# Shaping an antibody interface against a rhodanese domain-containing protein

The target, a rhodanese domain-containing protein from Gammaproteobacteria (possibly a single domain of it), has the sequence: MLIIDVRTPEEFSAGHLKGAILIEYQNILEEIENYIDSKDAPIGLYCAAGIRSEFATQALLHHGYHQAVNLGSFTDLWQQYPQLRDESQ

The starting binder is an antibody Fv: VH: EVQLVQSGAEVKKPGESLKISCKGSGYTFTDYWIGWVRQMPGKGLEWMGLIDPDQSMIEYSPSFQGQVTISADKSITTAYLQWSSLKASDTAMYYCARVMNKDSVVFDSWGQGTLVTVSS VL: DIVMTQTPLSSPVTLGQPASISCRSSQSVRDSEDTSLLSWLQQRPGQPPRLLIYEASNRYSGVPDRFSGSGAGTDFTLKISRVEAEDVGVYYCMQGKKSPYTFGGGTKVEIK

The two are predicted to dock like this:
Amino acid sequence: MLIIDVRTPEEFSAGHLKGAILIEYQNILEEIENYIDSKDAPIGLYCAAGIRSEFATQALLHHGYHQAVNLGSFTDLWQQYPQLRDESQ
Amino acid sequence: EVQLVQSGAEVKKPGESLKISCKGSGYTFTDYWIGWVRQMPGKGLEWMGLIDPDQSMIEYSPSFQGQVTISADKSITTAYLQWSSLKASDTAMYYCARVMNKDSVVFDSWGQGTLVTVSS
Amino acid sequence: DIVMTQTPLSSPVTLGQPASISCRSSQSVRDSEDTSLLSWLQQRPGQPPRLLIYEASNRYSGVPDRFSGSGAGTDFTLKISRVEAEDVGVYYCMQGKKSPYTFGGGTKVEIK
């Protein structure tokens, strides 16, 4: 699954999930093709609270990315999945 | 002062199209999301969808997906709600409202409402 | 979907007396910072809704201090300490945590 952080660059640099790529939610349709070859690719999106990532998930779904899913909040994912923690910050 | 001014009341027949407007002023329009809320006669409030007018990112409530179109024109600080084919069950008051911040949906300013009446 | 349930449906109150409105959510409306993403709206007769309280207990600008909100997680209360004639209307709770964003069914406050 490709994990996309849809927060701001400032939020991302302050701490993000391991292996996540940054695409601000407004830019999701413009930039997603730089990272995937197929609209069938599994995509998980997160932000601070899950609200920006809901916008982005809906945009992807409407544009044929049928495996896009909103993962919700960065803090919840950080706490729930130790293997995704990047503590270099 | 933050203001949201909506277009006037509409009387329509089933099958007609309609586009109603919500003009924002007194703030930077592209910094805030706009939501649309329906209130059927004598009933409560229903969230219809949200728009980020900066890039026209739209989220619909599942109940309204495919039933209405939400849009915005940021050059004139205006959001829109439109139907391609009205039904009698679309008779309601429609409000636009501004979302306070981007990590929760809190409607801090409301338009005056647009009454839409659809009858044969 | 998070279902918002308000009680009572109607609250007739004597002028100058307190009113208390309950709102319960079917799921926690807490965010990851432990903030409850619940707001309270007032709709006076013939008027649009107006924000009173956000984040369960924060009074919005220009709202009189007789309005107070309390609660967390799933159980919330709006209190009007001394009801005035202008407080007549319908009060709604709303969760802003998770799409679809949902309102309570409303509580009508009226003077008896």

The site is mostly helical. Target Y25, I51 and F55 offer an aromatic and aliphatic surface, accompanied by polar Q26 and Q58 and charged R52 and E54. Numbering is sequential along each chain. All structures and binding effects described here are computed, not measured. Each round mutates the parent sequence, meaning the best design so far.

## Polar contacts of the CDR loops

Round 1 makes heavy-chain D52V in CDR-H2, where the aspartate lies against target Y25 and hydrogen-bonds to it. The mutation is predicted to weaken binding and is dropped. Valine touches target Y25 and F55, but this nonpolar contact apparently cannot repay the lost hydrogen bond.

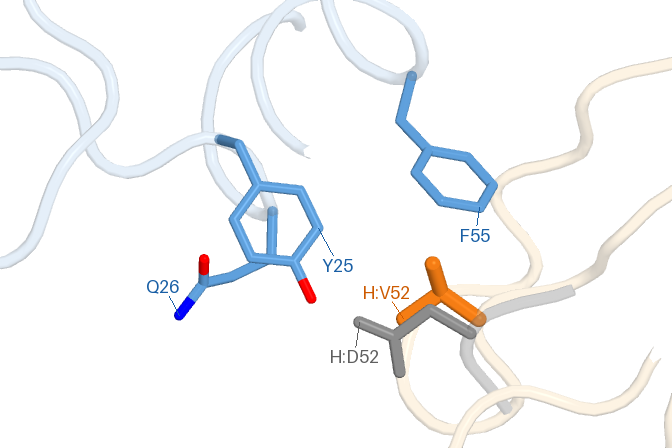
Heavy-chain D52V beside target Y25, Q26 and F55, with the old side chain gray, the new one orange and target residues blue. Only one of the repeated predictions is pictured each time, with dashes for its possible hydrogen bonds; the text follows the consensus of the predictions, so the two can differ.

Round 2 reverses a CDR-H3 charge with heavy-chain K102D, replacing a lysine that grazes target Y25, I51 and R52. Predicted affinity is essentially unchanged, and the parent sequence stays. The aspartate only brushes target I51 and R52. Among other shifts, the heavy-chain Y60 backbone gains a hydrogen bond to target Q58, while heavy-chain D103 loses its salt bridge to target R52, so gains and losses may cancel.

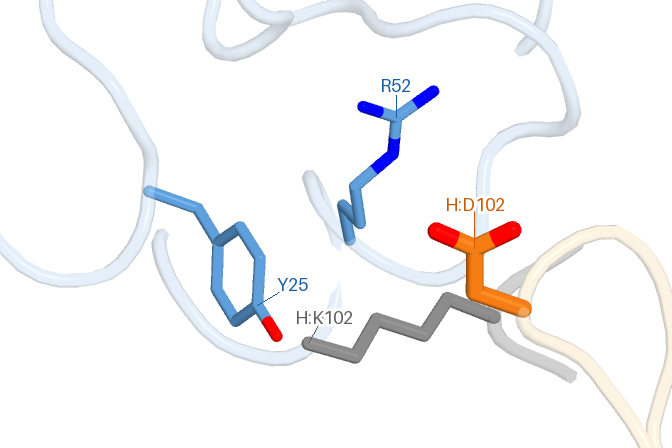
Heavy-chain K102D with target Y25 and R52.

In round 3, light-chain S32A+K97Y replaces a serine that hydrogen-bonds to target S73 and touches T75, and a lysine that skims target I51. The pair is computed to be unfavorable and is discarded. Alanine keeps only the T75 contact, and tyrosine finds no steady partner. The missing hydroxyl is a plausible cause, although neither mutation is tested alone.

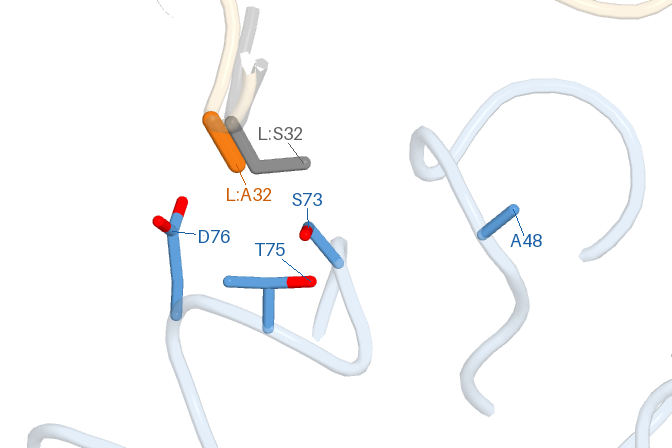
Light-chain S32A with target A48, S73, T75 and D76.

## The surface around target Y25 and F55

Round 4 combines heavy-chain W33F+M57N+D103E. The tryptophan hydrogen-bonds to target Y25 and contacts Y25, I51, R52 and F55; the methionine covers target Y25, Q26 and F55; the aspartate pairs with target R52. Predicted affinity falls sharply, and the set is rejected. The complex cannot be modelled reliably, so loss of nonpolar coverage is only a conjecture.

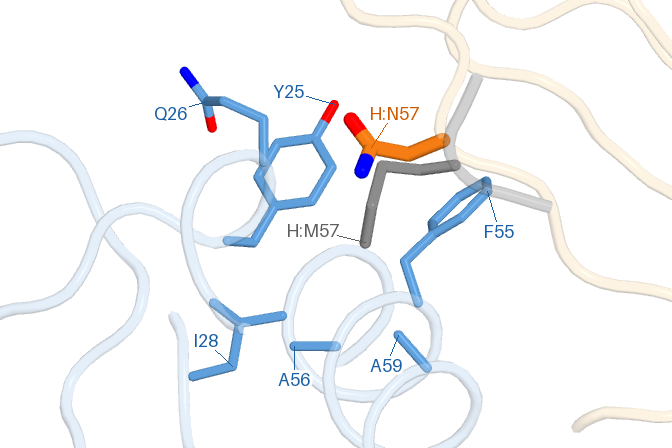
Heavy-chain M57N with target Y25, Q26, I28, F55, A56 and A59.

Round 5 introduces heavy-chain Q55Y+K102R, at a glutamine resting on target Q26 and the lysine skirting target Y25, I51 and R52. The pair is predicted to strengthen binding and enters the parent sequence. Tyrosine keeps the Q26 contact, and arginine lightly touches target Y25, A49 and I51. The heavy-chain Y60 backbone bonds to target Q58, while heavy-chain W33 loses its packing against Y25 and D103 its salt bridge. These shifts also occur in round 2, so the benefit more likely comes from one or both new side chains.

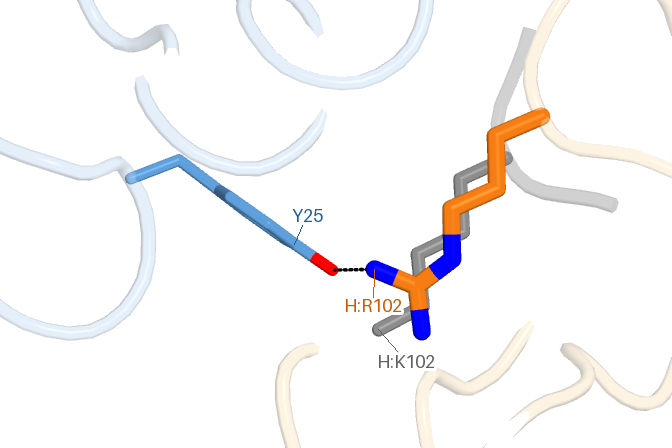
Heavy-chain K102R with target Y25.

Round 6 tests heavy-chain W33Y in CDR-H1, where tryptophan still hydrogen-bonds to target Y25 and contacts I51, R52 and F55. Predicted affinity rises, and the mutation is kept. Tyrosine retains only target I51 and F55, but heavy-chain D52, Y55 and D103 gain contacts with target F55, Y25 and A49, respectively. The smaller ring may let neighboring loops settle closer, although phenylalanine does not rescue the combination in round 4.

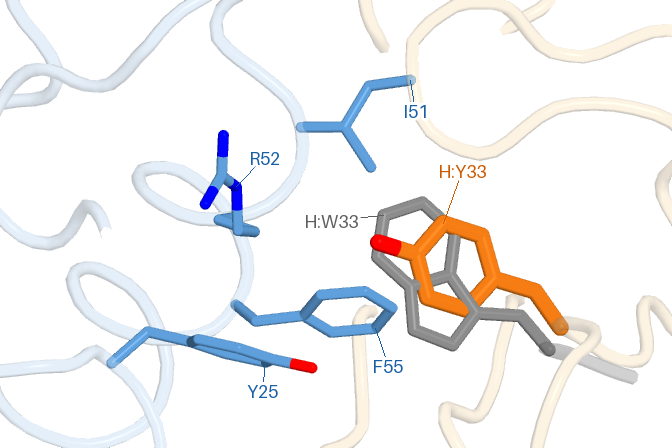
Heavy-chain W33Y with target Y25, I51, R52 and F55.

## CDR-H2 and its neighboring loops

Round 7 makes heavy-chain I58L, at a residue in marginal contact with target F55 and Q58. It is predicted to be severely damaging and is dropped. No dependable binding mode emerges, and the contacts do not explain so large an effect.

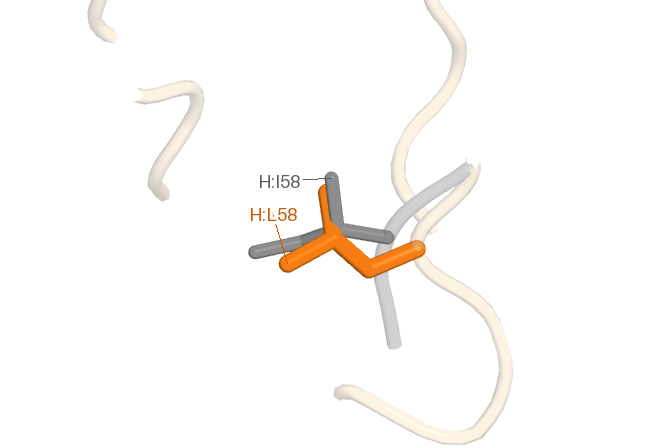
Heavy-chain I58L, with the old binder laid onto the new pose and no target residue near enough to draw.

Round 8 applies heavy-chain Y55M+M57F+R102P. In the parent sequence, the tyrosine contacts target Y25 and Q26, the methionine contacts both plus F55, and the arginine now hydrogen-bonds to Y25. The combination is predicted to diminish binding greatly and is discarded. Phenylalanine reaches further, to target I28, L29 and A59, but the new methionine loses Y25 and proline cannot supply the hydrogen bond. Contacts with target Q58 also disappear, though the salt bridge to R52 returns. The broader hydrophobic contact seemingly fails to offset these losses.

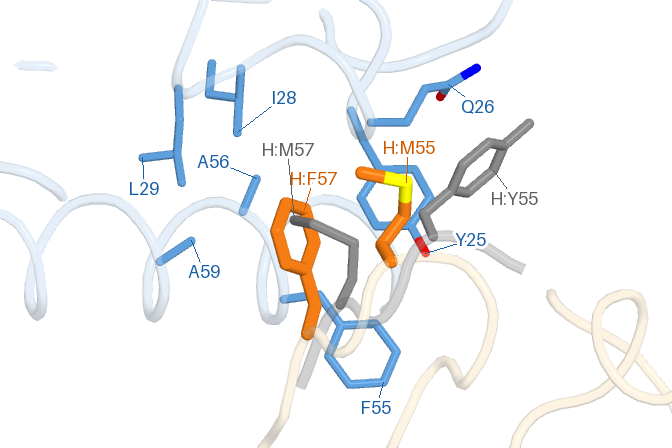
Heavy-chain M57F+Y55M with target Y25, Q26, I28, L29, F55, A56 and A59.

In round 9, heavy-chain L50E+D103L alters residues that lie against target F55 and A49, respectively. The pair is computed to be strongly unfavorable, leaving the parent sequence in place. The resulting pose is uncertain, but a carboxylate beside the F55 ring would probably be costly to desolvate.

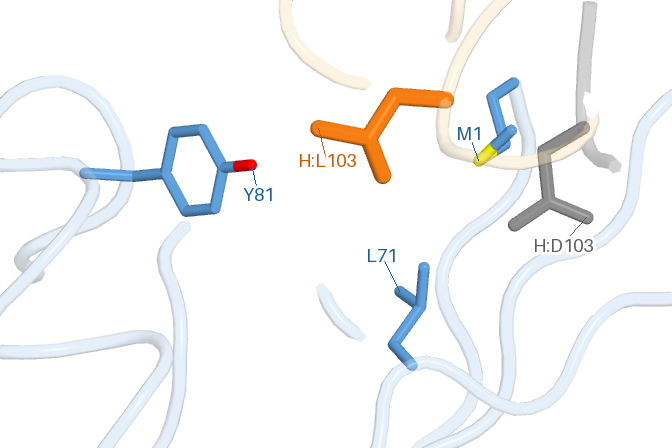
Heavy-chain D103L with target M1, L71 and Y81, the old binder laid onto the new pose.

Round 10 makes heavy-chain Y33M+I58R+D103Y. The tyrosine contacts target I51 and F55, the isoleucine grazes F55 and Q58, and the aspartate meets A49. Predicted affinity falls steeply, and none of the mutations is kept. Without a trustworthy pose, the contacts cannot show which is responsible.

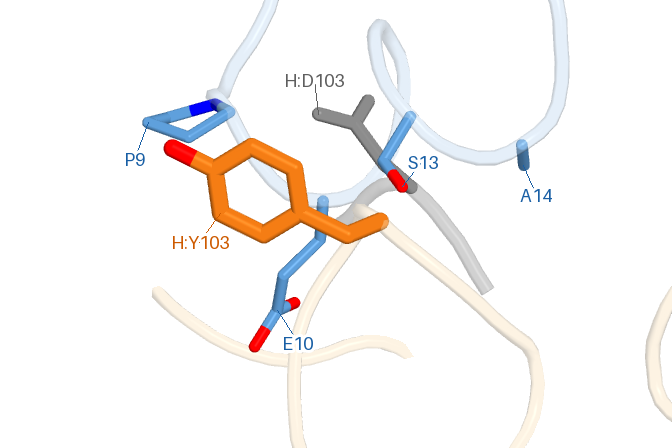
Heavy-chain D103Y with target P9, E10, S13 and A14, the old binder laid onto the new pose.

## Target E54 and the rim of the site

Round 11 introduces heavy-chain D54E+I58T+E59V. The aspartate has no steady contact, and the isoleucine brushes target F55 and Q58. The glutamate lies against target E54, F55 and Q58, close to the negative charge of E54. The set is predicted to boost binding and becomes the parent sequence. Valine preserves the packing without the charge, while contacts at the other two positions are unchanged. Relief of repulsion is the likeliest explanation, though it is not isolated. Threonine also shares isoleucine's β-branching, which leucine and arginine lack and which may support the local backbone.

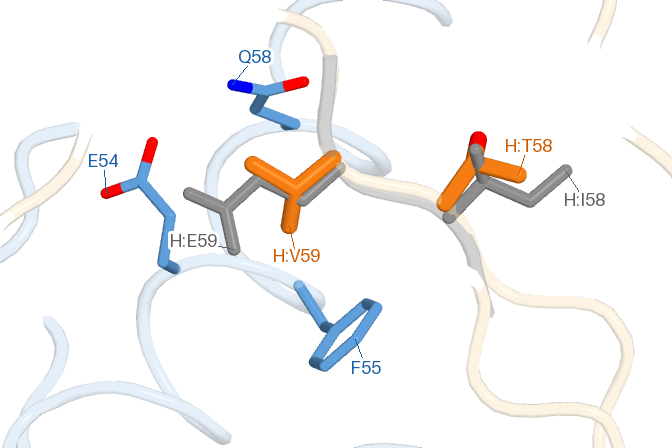
Heavy-chain E59V+I58T with target E54, F55 and Q58.

Round 12 joins heavy-chain Y55Q+V59E to light-chain R30Q. The tyrosine contacts target Y25 and Q26, the valine contacts E54, F55 and Q58, and the arginine has no stable partner. The mutations are predicted to weaken binding markedly and are rejected. The same target residues are touched, but a negative charge again sits beside target E54, which suggests renewed repulsion.

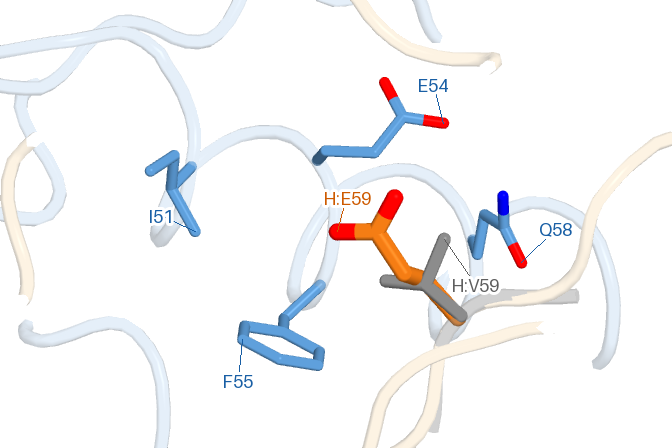
Heavy-chain V59E with target I51, E54, F55 and Q58.

Round 13 tests heavy-chain D103Y alone, at the aspartate adjoining target A49. It is predicted to be tolerated without clear gain, so the aspartate stays. Tyrosine only skims target A49 and I51. This position appears permissive, which points to the other mutations as the cause in round 10.

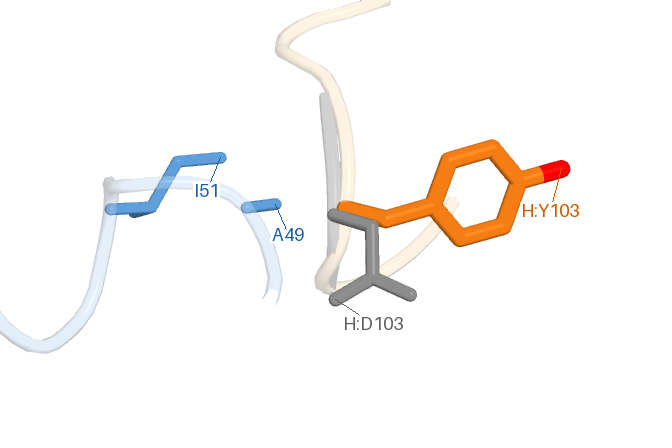
Heavy-chain D103Y with target A49 and I51.

Round 14 pairs heavy-chain M57V with light-chain S32R. The methionine spans target Y25, Q26 and F55, and the serine touches target T75. Predicted affinity falls, and the pair is dropped. Arginine maintains the T75 contact, whereas valine loses Q26. Its shorter reach may be responsible, though a cost from arginine cannot be excluded.

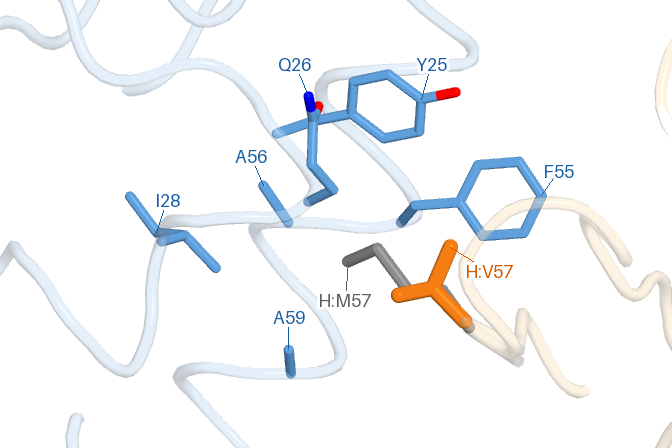
Heavy-chain M57V with target Y25, Q26, I28, F55, A56 and A59.

Round 15 combines heavy-chain Y55K+V59E with light-chain Y60F. The heavy-chain tyrosine meets target Y25 and Q26, the valine meets E54, F55 and Q58, and the light-chain tyrosine makes no lasting contact. The set is computed to be highly unfavorable and is not adopted. Packing partners are unchanged, but glutamate again faces target E54. As in round 12, repulsion is plausible but cannot be separated from the loss of heavy-chain Y55.

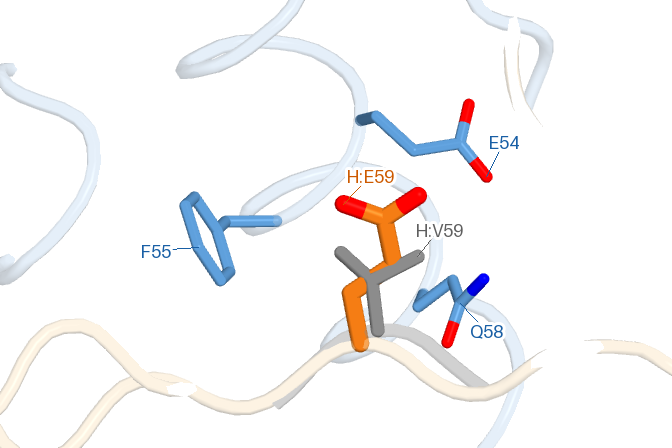
Heavy-chain V59E with target E54, F55 and Q58.

## The interface as a whole

The best design comes from round 11 and carries heavy-chain W33Y+D54E+Q55Y+I58T+E59V+K102R. It is predicted to bind far better than the starting design, through a confidently modelled interface.

Its sequence is: VH: EVQLVQSGAEVKKPGESLKISCKGSGYTFTDYYIGWVRQMPGKGLEWMGLIDPEYSMTVYSPSFQGQVTISADKSITTAYLQWSSLKASDTAMYYCARVMNRDSVVFDSWGQGTLVTVSS VL: DIVMTQTPLSSPVTLGQPASISCRSSQSVRDSEDTSLLSWLQQRPGQPPRLLIYEASNRYSGVPDRFSGSGAGTDFTLKISRVEAEDVGVYYCMQGKKSPYTFGGGTKVEIK

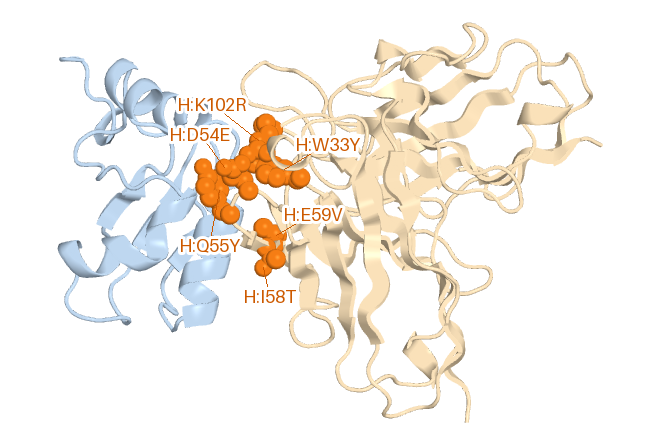
The final complex, with the target pale blue, the binder pale orange and side chains that differ from the start as orange spheres.

The predictions favor a binder that covers target Y25, I51 and F55 with aromatic and aliphatic side chains, here heavy-chain Y33, L50, Y55 and the long, flexible M57. They also favor hydrogen-bond partners for target Y25, supplied by heavy-chain D52 and R102, and an uncharged residue such as heavy-chain V59 opposite target E54. The heavy-chain Y60 backbone bonds to target Q58, while light-chain S32 and S99 touch target T75 and E54. A salt bridge to target R52 appears dispensable.

The clearest predicted liabilities are removing the hydrogen bond of heavy-chain D52 and placing leucine at heavy-chain position 58, where β-branched residues seem safer. Combined mutations argue more tentatively against acidic residues at heavy-chain positions 50 and 59, and against replacing heavy-chain Y55 or M57.